Researcher: The nanobody covers a largely helical surface of a Xanthomonadales alpha/beta hydrolase, where greasy side chains mix with polar loops. Numbering runs sequentially along each chain, not by an antibody scheme.

Target: MRGFAMGMLARRFQAAGFRTKVFEYASLAHGADRSAERLGESLRQLSDGGGAVHLVGHSLGGLVALLATVDQSLPGRTICLGSPLLGSEAARRVAKFASWTMGESGDRLIAGLDHWRGPREVGVIAGRLPYGLAQVLGGFGDDNDGTVRVAETQLPGIQDHLVLPASHSGLVFSQDVANASVGFLRTGRFAFGSR

Starting binder: QVQLQESGGGLVQAGGSLRLSCKASGIILRALDTTWYRQAPGKERELVALIAEAGQTSTVDSVKGRFTISRDNVQNTVYLEMNNLKPEDTAVYYCNAFFSLFGIDYWGQGTQVTVSS

The two are predicted to dock like this:
């Protein structure tokens, strides 16, 4: 979901008073860990301007954001949208039947994290509309956004967790997701009045 | 092994219509976000229309009401129906499929659309 969809989300944050920059990670040769190193370098440069730098990541991007910030104390909050932080069942199934589509992040996506131990407050929004990849790979049996199960997003040590009625990509287009995200960036909690 | 193949471009008079196709092999577009981009000579590549895995669509303002994106899951093909074409629509049109779980793009080679006055 490169520039266009993230541009829509960025405009909603801009309307709420944030300055925004879209970080593009290379899809060709870089795995999650390498992309996290590059993001970390970018964060240090942005922090030279002063103030907090917040992160919002969708899917793999949320995992990259956590990896980039686990060992640094630069101020800001992080939001993950539909990110399989505990490991991805979808990635395991793709590895079995369509491994040529995975690129370099597959092993990290399958493994995930066990606990958030970094300094940032992390908020996670999961979707529960099961349309997408699951319809091709078979269902998951529990609440999911079509690609990522809600259970896979519930990383111990995060500050707050919210489930909304959105599909995996729908999380990026949702006004309710944007509103809840703004609330979390301001207060450290998802407000259930995200109208 | 993943391949996106665009087709349906060509020369058309202003006011005319074309339907572009993007057929995929090695991946299933139902599971991905598919986007049409275009690039006119001397300009940067710009987004035209997107269809998300769940079927939600979006188009840029300059083509709203004239272009429609759709997907045929049986044929594993995404379409761009272009109506009321204008000379300004002249460009190479590219299909992009994005697998957000892995952060990977796949690109077609492009198809030329030329709109004559």
């Amino acid at each position: 979901m490169r520039g266009f969809a993230m541009g829509m989300l960025a405009r909603r944050f801009q309307a709420a008073g944030f300055r925004t920059k879209v970080f593009e990670y290379a899809s060709l040769a870089h795995g999650a860990d390498r992309s996290a190193e590059r993001l970390g370098e970018s964060l240090r440069q942005l922090s030279d301007g002063g103030g907090a730098v917040h992160l919002v990541g969708h899917s793999l991007g949320g995992l990259v954001a956590l990896l980039a910030t686990v060992d640094q104390s630069l101020p800001g909050r992080t939001i993950c949208l539909g990110s399989p932080l505990l490991g991805s069942e979808a990635a395991r199934r793709v590895a079995k039947f369509a491994s040529w589509t995975m690129g370099e992040s597959g092993d990290r996506l399958i493994a995930g994290l066990d606990h958030w131990r970094g300094p940032r407050e992390v908020g996670v929004i999961a979707g529960r509309l099961p349309y997408g990849l699951a319809q091709v790979l078979g269902g998951f049996g529990d609440d999911n956004d079509g690609t990522v199960r809600v259970a896979e997003t519930q990383l111990p040590g995060i500050q707050d967790h919210l489930v909304l009625p959105a599909s995996h990509s729908g999380l990026v287009f949702s006004q309710d997701v944007a509103n809840a995200s703004v609330g979390f960036l301001r207060t450290g909690r998802f407000a259930f009045g995200s109208r | 092994q993943v391949q996106l193949q665009e087709s349906g471009g060509g020369l058309v008079q202003a006011g005319g219509s074309l339907r572009l196709s993007c057929k995929a092999s090695g991946i299933i577009l139902r599971a991905l976000d598919t986007t049409w981009y275009r690039q006119a000579p001397g300009k940067e590549r710009e987004l035209v229309a997107l269809i998300a895995e769940a079927g939600q669509t979006s188009t840029v303002d300059s083509v709203k009401g004239r272009f429609t994106i759709s997907r045929d899951n049986v044929q594993n093909t995404v379409y761009l129906e272009m109506n009321n074409l204008k000379p300004e629509d002249t460009a190479v049109y590219y299909c992009n499929a994005f697998f957000s779980l892995f952060g990977i793009d796949y690109w077609g080679q492009g198809t030329q659309v030329t709109v004559s006055s």

Modeller: The structures are computed, as is every verdict on whether binding grows, shrinks or holds; nothing is measured. Each trial changes the reference, the best binder so far.

Researcher: Does p.Glu53Gly + p.Phe99Asp + p.Leu101Phe + p.Phe102Asp make a better or worse binder?

Modeller: A far worse one, by prediction. No reliable pose emerges. In the reference, CDR2's Glu53 hydrogen-bonds to target Ser169, while CDR3's Phe99, Leu101 and Phe102 lie against target residues including Leu133, Ala90 and Val94. Putting charges into such greasy surroundings is probably costly, though no change is isolated.

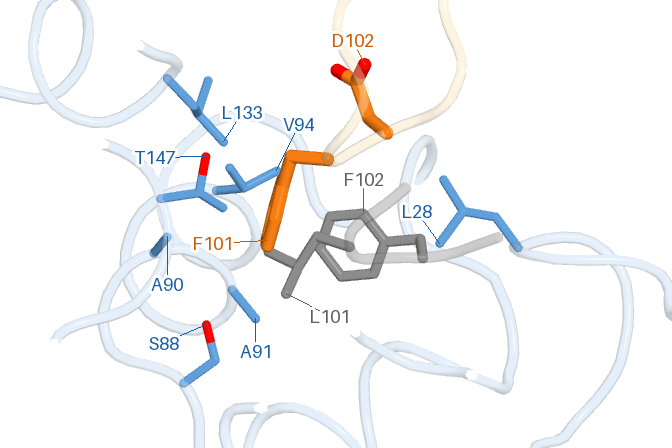
Binder changes p.Leu101Phe + p.Phe102Asp near target Ala90, Ala91 and Val94, with old side chains gray, new ones orange and target residues blue. Only one of the repeated predictions is pictured each time, with dashes for its possible hydrogen bonds; the text follows the consensus of the predictions, so the two can differ.

Researcher: How does predicted affinity respond to p.Phe98Met?

Modeller: It holds steady, so the reference stays. This CDR3 position keeps touching target Arg2 and trades Met1 for Tyr25. A flexible hydrophobic chain apparently can stand in for the ring.

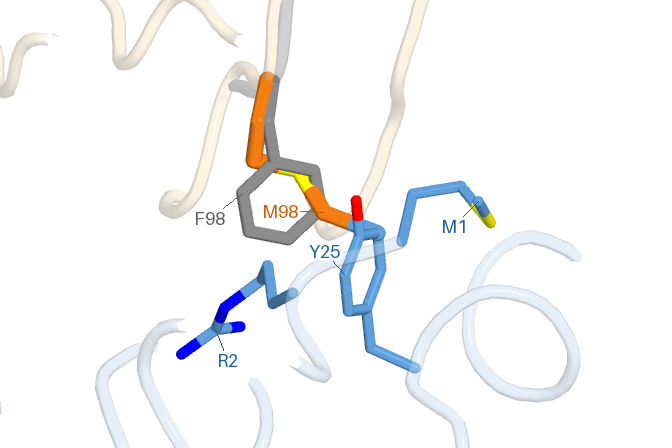
Binder change p.Phe98Met beside target Met1, Arg2 and Tyr25.

Researcher: Does the p.Phe99Val variant bind more or less avidly?

Modeller: Less avidly, the prediction says. Phenylalanine rests on target Thr101 and Leu133; valine, probably too short, finds no lasting contact. CDR1 also loses its hold on target Trp100 and Thr101. Phe99 stays.

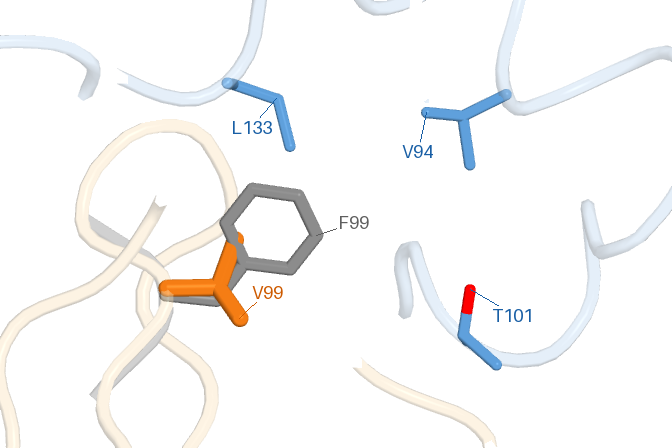
Binder change p.Phe99Val near target Val94, Thr101 and Leu133.

Researcher: What's p.Ala52Leu + p.Gln56Glu + p.Ser100Ala + p.Phe102Leu likely to do to binding?

Modeller: Likely nothing, so none is kept. In CDR2, Leu52 settles against target Ser169 and Phe173, which alanine only grazes, while Glu56 finds no steady partner. In CDR3, Ala100 lacks serine's hydrogen bond to target His168, and Leu102 loses target Ala91 and Val94. Gains and losses may cancel.

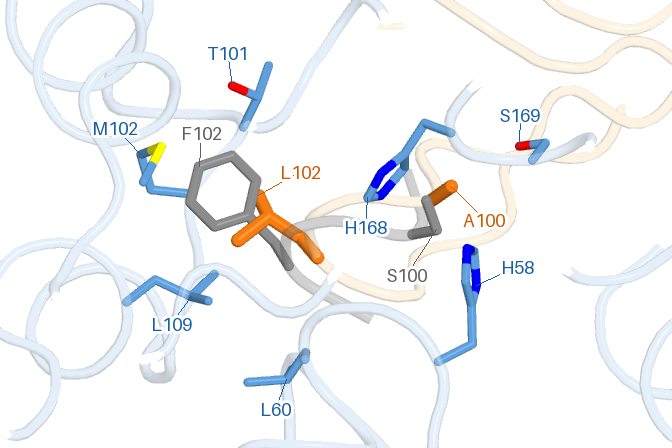
Binder changes p.Ser100Ala + p.Phe102Leu near target Met102, Leu109 and His168.

Researcher: Is the binder better or worse with p.Phe98Thr + p.Phe102Ile + p.Ile104Glu + p.Asp105Glu?

Modeller: Predicted worse, and the reference stands. Within CDR3, Thr98 loses target Arg2 and only brushes Met1, and Ile102 gives up target Ala91 and Val94 while reaching Leu60. Glu104 leaves target Met102 to hydrogen-bond with Ser27 and Leu28; Glu105 preserves the salt bridge to target Arg2. The new polar bonds seemingly cannot repay the lost packing.

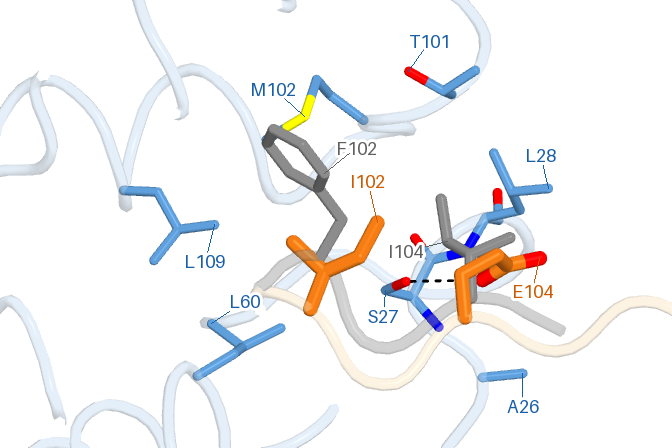
Binder changes p.Phe102Ile + p.Ile104Glu near target Ser27, Leu28 and Met102.

Researcher: Describe predicted affinity with p.Ala52Leu alone.

Modeller: It rises, making this the reference. Leucine spans the gap to target Ser169 and Phe173, plausibly burying more of that exposed ring. Binder Tyr37 also gains a hydrogen bond to target Met1's backbone, though some contacts elsewhere lapse. The accompanying changes apparently masked this benefit earlier.

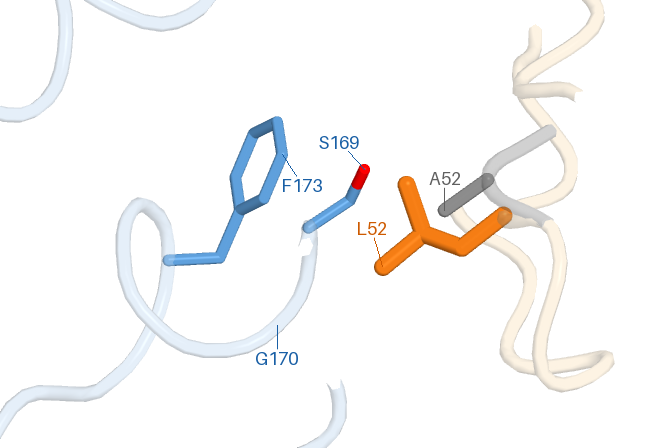
Binder change p.Ala52Leu beside target Ser169, Gly170 and Phe173.

Researcher: Does p.Leu50Tyr + p.Glu53Phe + p.Ala54Leu + p.Ser100Glu bind more or less avidly?

Modeller: Far less avidly in the model, with no trustworthy pose, so all are dropped. In the reference, CDR2's Leu50 meets target Phe4 and Phe173, Glu53 bonds to target Ser169, Ala54 touches target Tyr131, and Ser100's backbone bonds to target Ser59. Every replacement is bulkier, so crowding is plausible, but the culprit is unknown.

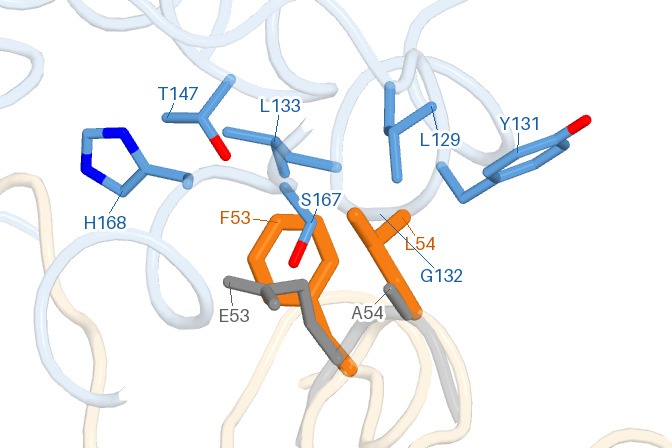
Binder changes p.Glu53Phe + p.Ala54Leu, overlaid on the reference pose, near target Tyr131, Gly132 and Ser167.

Researcher: What's the likely effect of p.Glu53Gln + p.Gln56Glu + p.Ser58Phe + p.Gly103Glu?

Modeller: Enhanced binding is predicted, and all four enter the reference. Gln53 trades hydrogen bonds with target Ser169 for ones with Thr147 and the Leu133 backbone. Glu56 bonds to target Ser167, and Phe58 brings another CDR2 contact to target Phe173. In CDR3, where glycine offers only backbone bonds, Glu103 forms a salt bridge with target Arg2 and a hydrogen bond with Tyr25. These pairings suit the surface, but none earns sole credit.

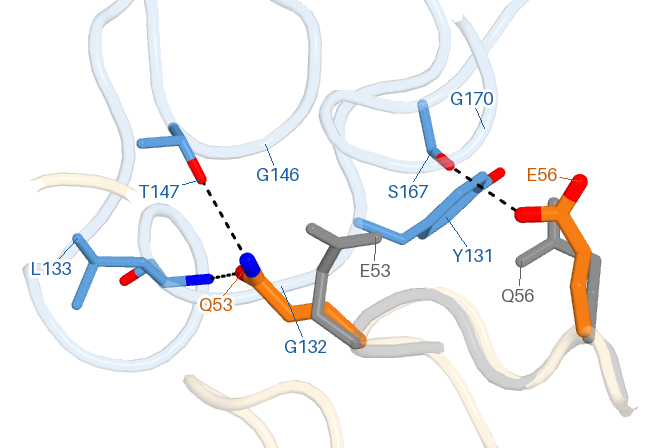
Binder changes p.Glu53Gln + p.Gln56Glu near target Leu133, Thr147 and Ser167.

Researcher: Does p.Gln53Glu + p.Phe98Tyr + p.Phe102Leu + p.Glu103Gly give a better or worse binder?

Modeller: A much worse one, as computed; nothing carries forward. Glu53 lacks glutamine's hydrogen bonds, Gly103 forfeits the salt bridge, and Leu102 again loses target Ala91 and Val94. Tyr98 adds a hydrogen bond to target Arg2, apparently too little compensation. Since Leu102 was tolerated in another combination, I suspect the two reversions.

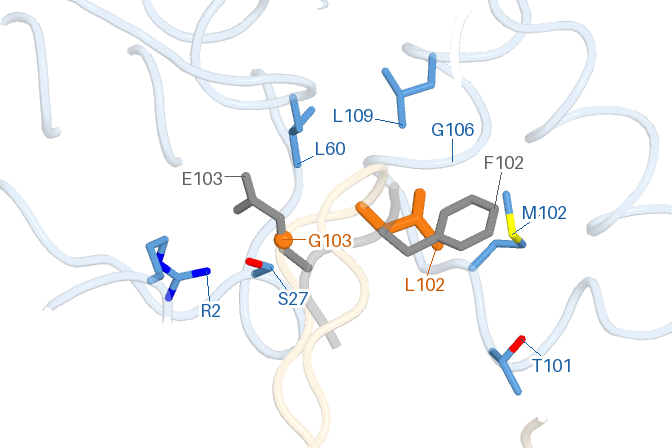
Binder changes p.Phe102Leu + p.Glu103Gly near target Arg2, Ser27 and Met102.

Researcher: What happens to predicted affinity with p.Arg30Pro + p.Glu56Tyr + p.Phe98Tyr?

Modeller: It falls, leaving the reference in place. CDR1's Pro30 loses arginine's contact with target Gln135, Tyr56 loses the bond to target Ser167, and Phe58 slips off target Phe173. Tyr98 touches target Met1 and Arg2 as phenylalanine does, so the other two changes look more responsible.

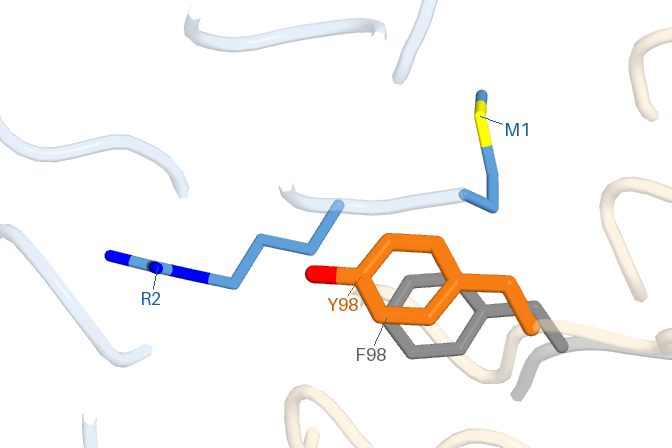
Binder change p.Phe98Tyr beside target Met1 and Arg2.

Researcher: Is binding more or less avid with p.Ala54Asp + p.Glu56His + p.Phe102Tyr + p.Ile104Val?

Modeller: Less avid, by prediction, so none stays. Asp54 takes over bonding to target Ser167 as His56 lets go, and the shorter Val104 keeps target Leu28 but loses Met102. Tyr102 retains the ring's packing and bonds to target Ala91's backbone, though burying a hydroxyl has a price. The contacts don't single out a cause.

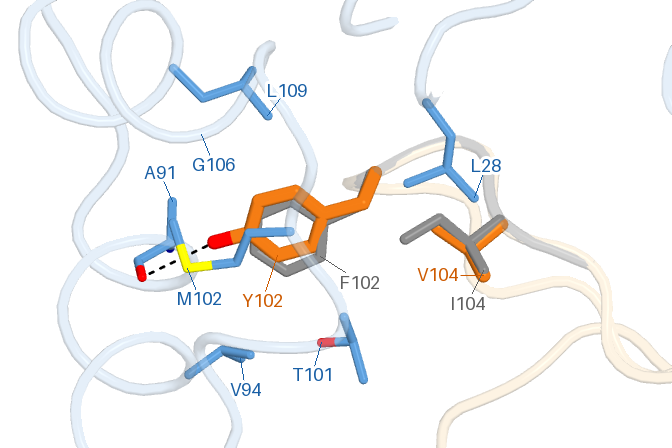
Binder changes p.Phe102Tyr + p.Ile104Val near target Leu28, Ala91 and Met102.

Researcher: What's p.Ile28Pro + p.Arg30Leu + p.Ser100Val likely to do to binding?

Modeller: Likely enhance it; this becomes the reference. In CDR1, Pro28 keeps isoleucine's contact with target Val136, and Leu30 extends from target Gln135 to Gly132 and Val136. Val100 nestles against target His168, which serine by now only skims. Closer nonpolar fit may explain the joint gain, despite Gln53 losing its bond to target Thr147.

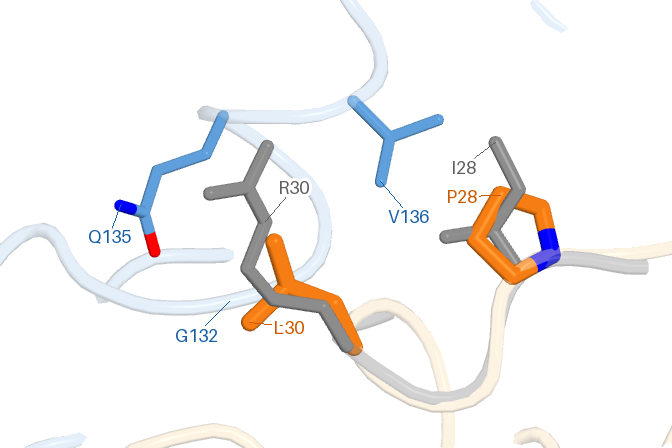
Binder changes p.Ile28Pro + p.Arg30Leu beside target Gly132, Gln135 and Val136.

Researcher: Is p.Gly26Phe + p.Pro28Leu + p.Asp33Ser + p.Leu50Gly a better or worse binder?

Modeller: Far worse in the prediction, so it is set aside. In CDR1, Phe26 merely grazes target Trp100, Leu28 still meets target Val136, and Ser33 keeps aspartate's contacts with target Met1 and Ser169. Gly50, however, abandons target Phe4 and Phe173, and binder Leu30 and Leu47 also shed contacts. A cavity at binder position 50 is my leading suspicion.

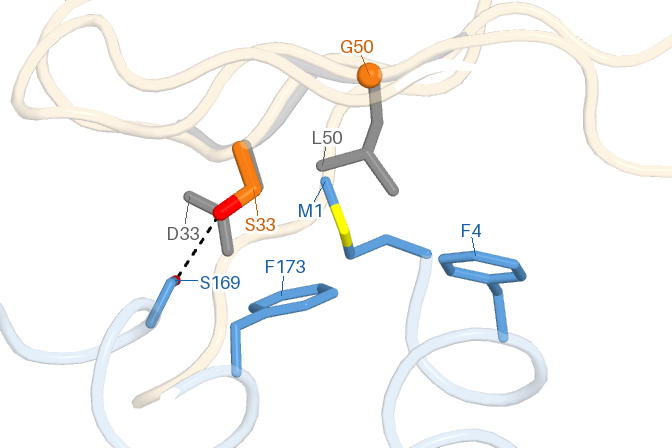
Binder changes p.Asp33Ser + p.Leu50Gly near target Met1, Phe4, Ser169 and Phe173.

Researcher: How does predicted affinity move with p.Leu30Thr?

Modeller: It holds steady, and Leu30 stays. Threonine touches target Gly132 but not Gln135 or Val136, suggesting that leucine's extra reach contributes little.

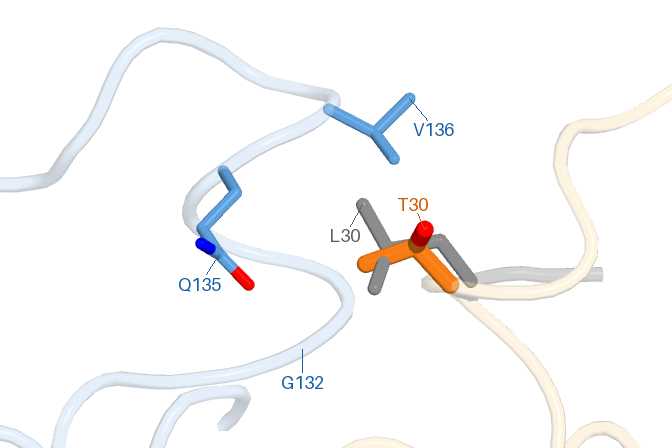
Binder change p.Leu30Thr beside target Gly132, Gln135 and Val136.

Researcher: Does the p.Pro28Val variant bind more or less avidly?

Modeller: About equally avidly, as modelled, so Pro28 remains. Valine meets target Val136 just as proline does, so proline's rigidity seems unnecessary.

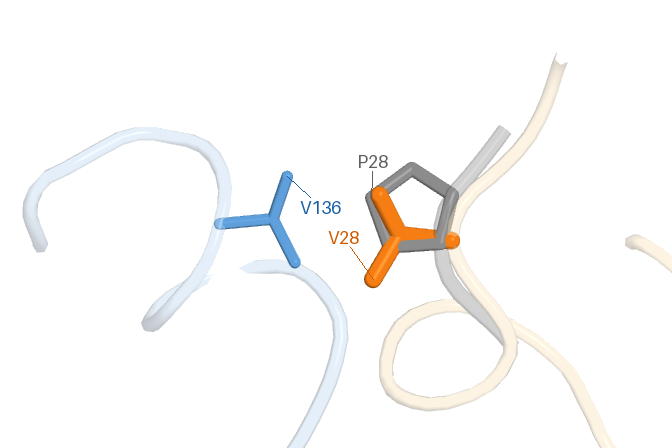
Binder change p.Pro28Val beside target Val136.

Researcher: Which design is best overall?

Modeller: The one carrying p.Ile28Pro + p.Arg30Leu + p.Ala52Leu + p.Glu53Gln + p.Gln56Glu + p.Ser58Phe + p.Ser100Val + p.Gly103Glu. It is predicted to bind far better than the start, with a confidently modelled interface.

Its sequence: QVQLQESGGGLVQAGGSLRLSCKASGIPLLALDTTWYRQAPGKERELVALILQAGETFTVDSVKGRFTISRDNVQNTVYLEMNNLKPEDTAVYYCNAFFVLFEIDYWGQGTQVTVSS

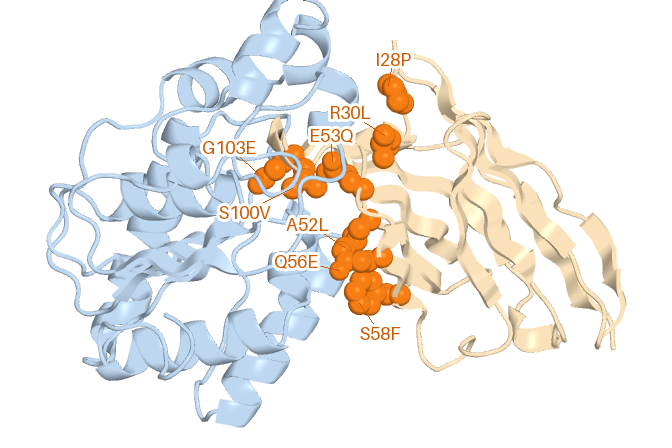
The whole final complex, with the target pale blue, the binder pale orange and side chains that differ from the start as orange spheres.

Researcher: What does this target want from a binder?

Modeller: The predictions favor hydrophobic cover in two areas. Binder Leu50, Leu52 and Phe58 surround target Phe173. In CDR3, Phe99 covers target Leu133, while Leu101, Phe102 and Ile104 span target Ala91, Val94, Met102 and Leu109, with Val100 against target His168. Single changes support Leu52 and Phe99; the rest is inferred from combinations and contacts.

They also favor matched polar partners: binder Glu103 for target Arg2 and Tyr25, Glu56 for target Ser167, and Gln53 for target Leu133's backbone. Binder position 28 accepts proline or valine, 30 leucine or threonine, and 98 phenylalanine or methionine.

Avoid shrinking binder Phe99 and, more tentatively, hollowing out position 50, enlarging positions 50, 53 and 54 together, putting charges at 99 or 102, or stripping away those polar partners.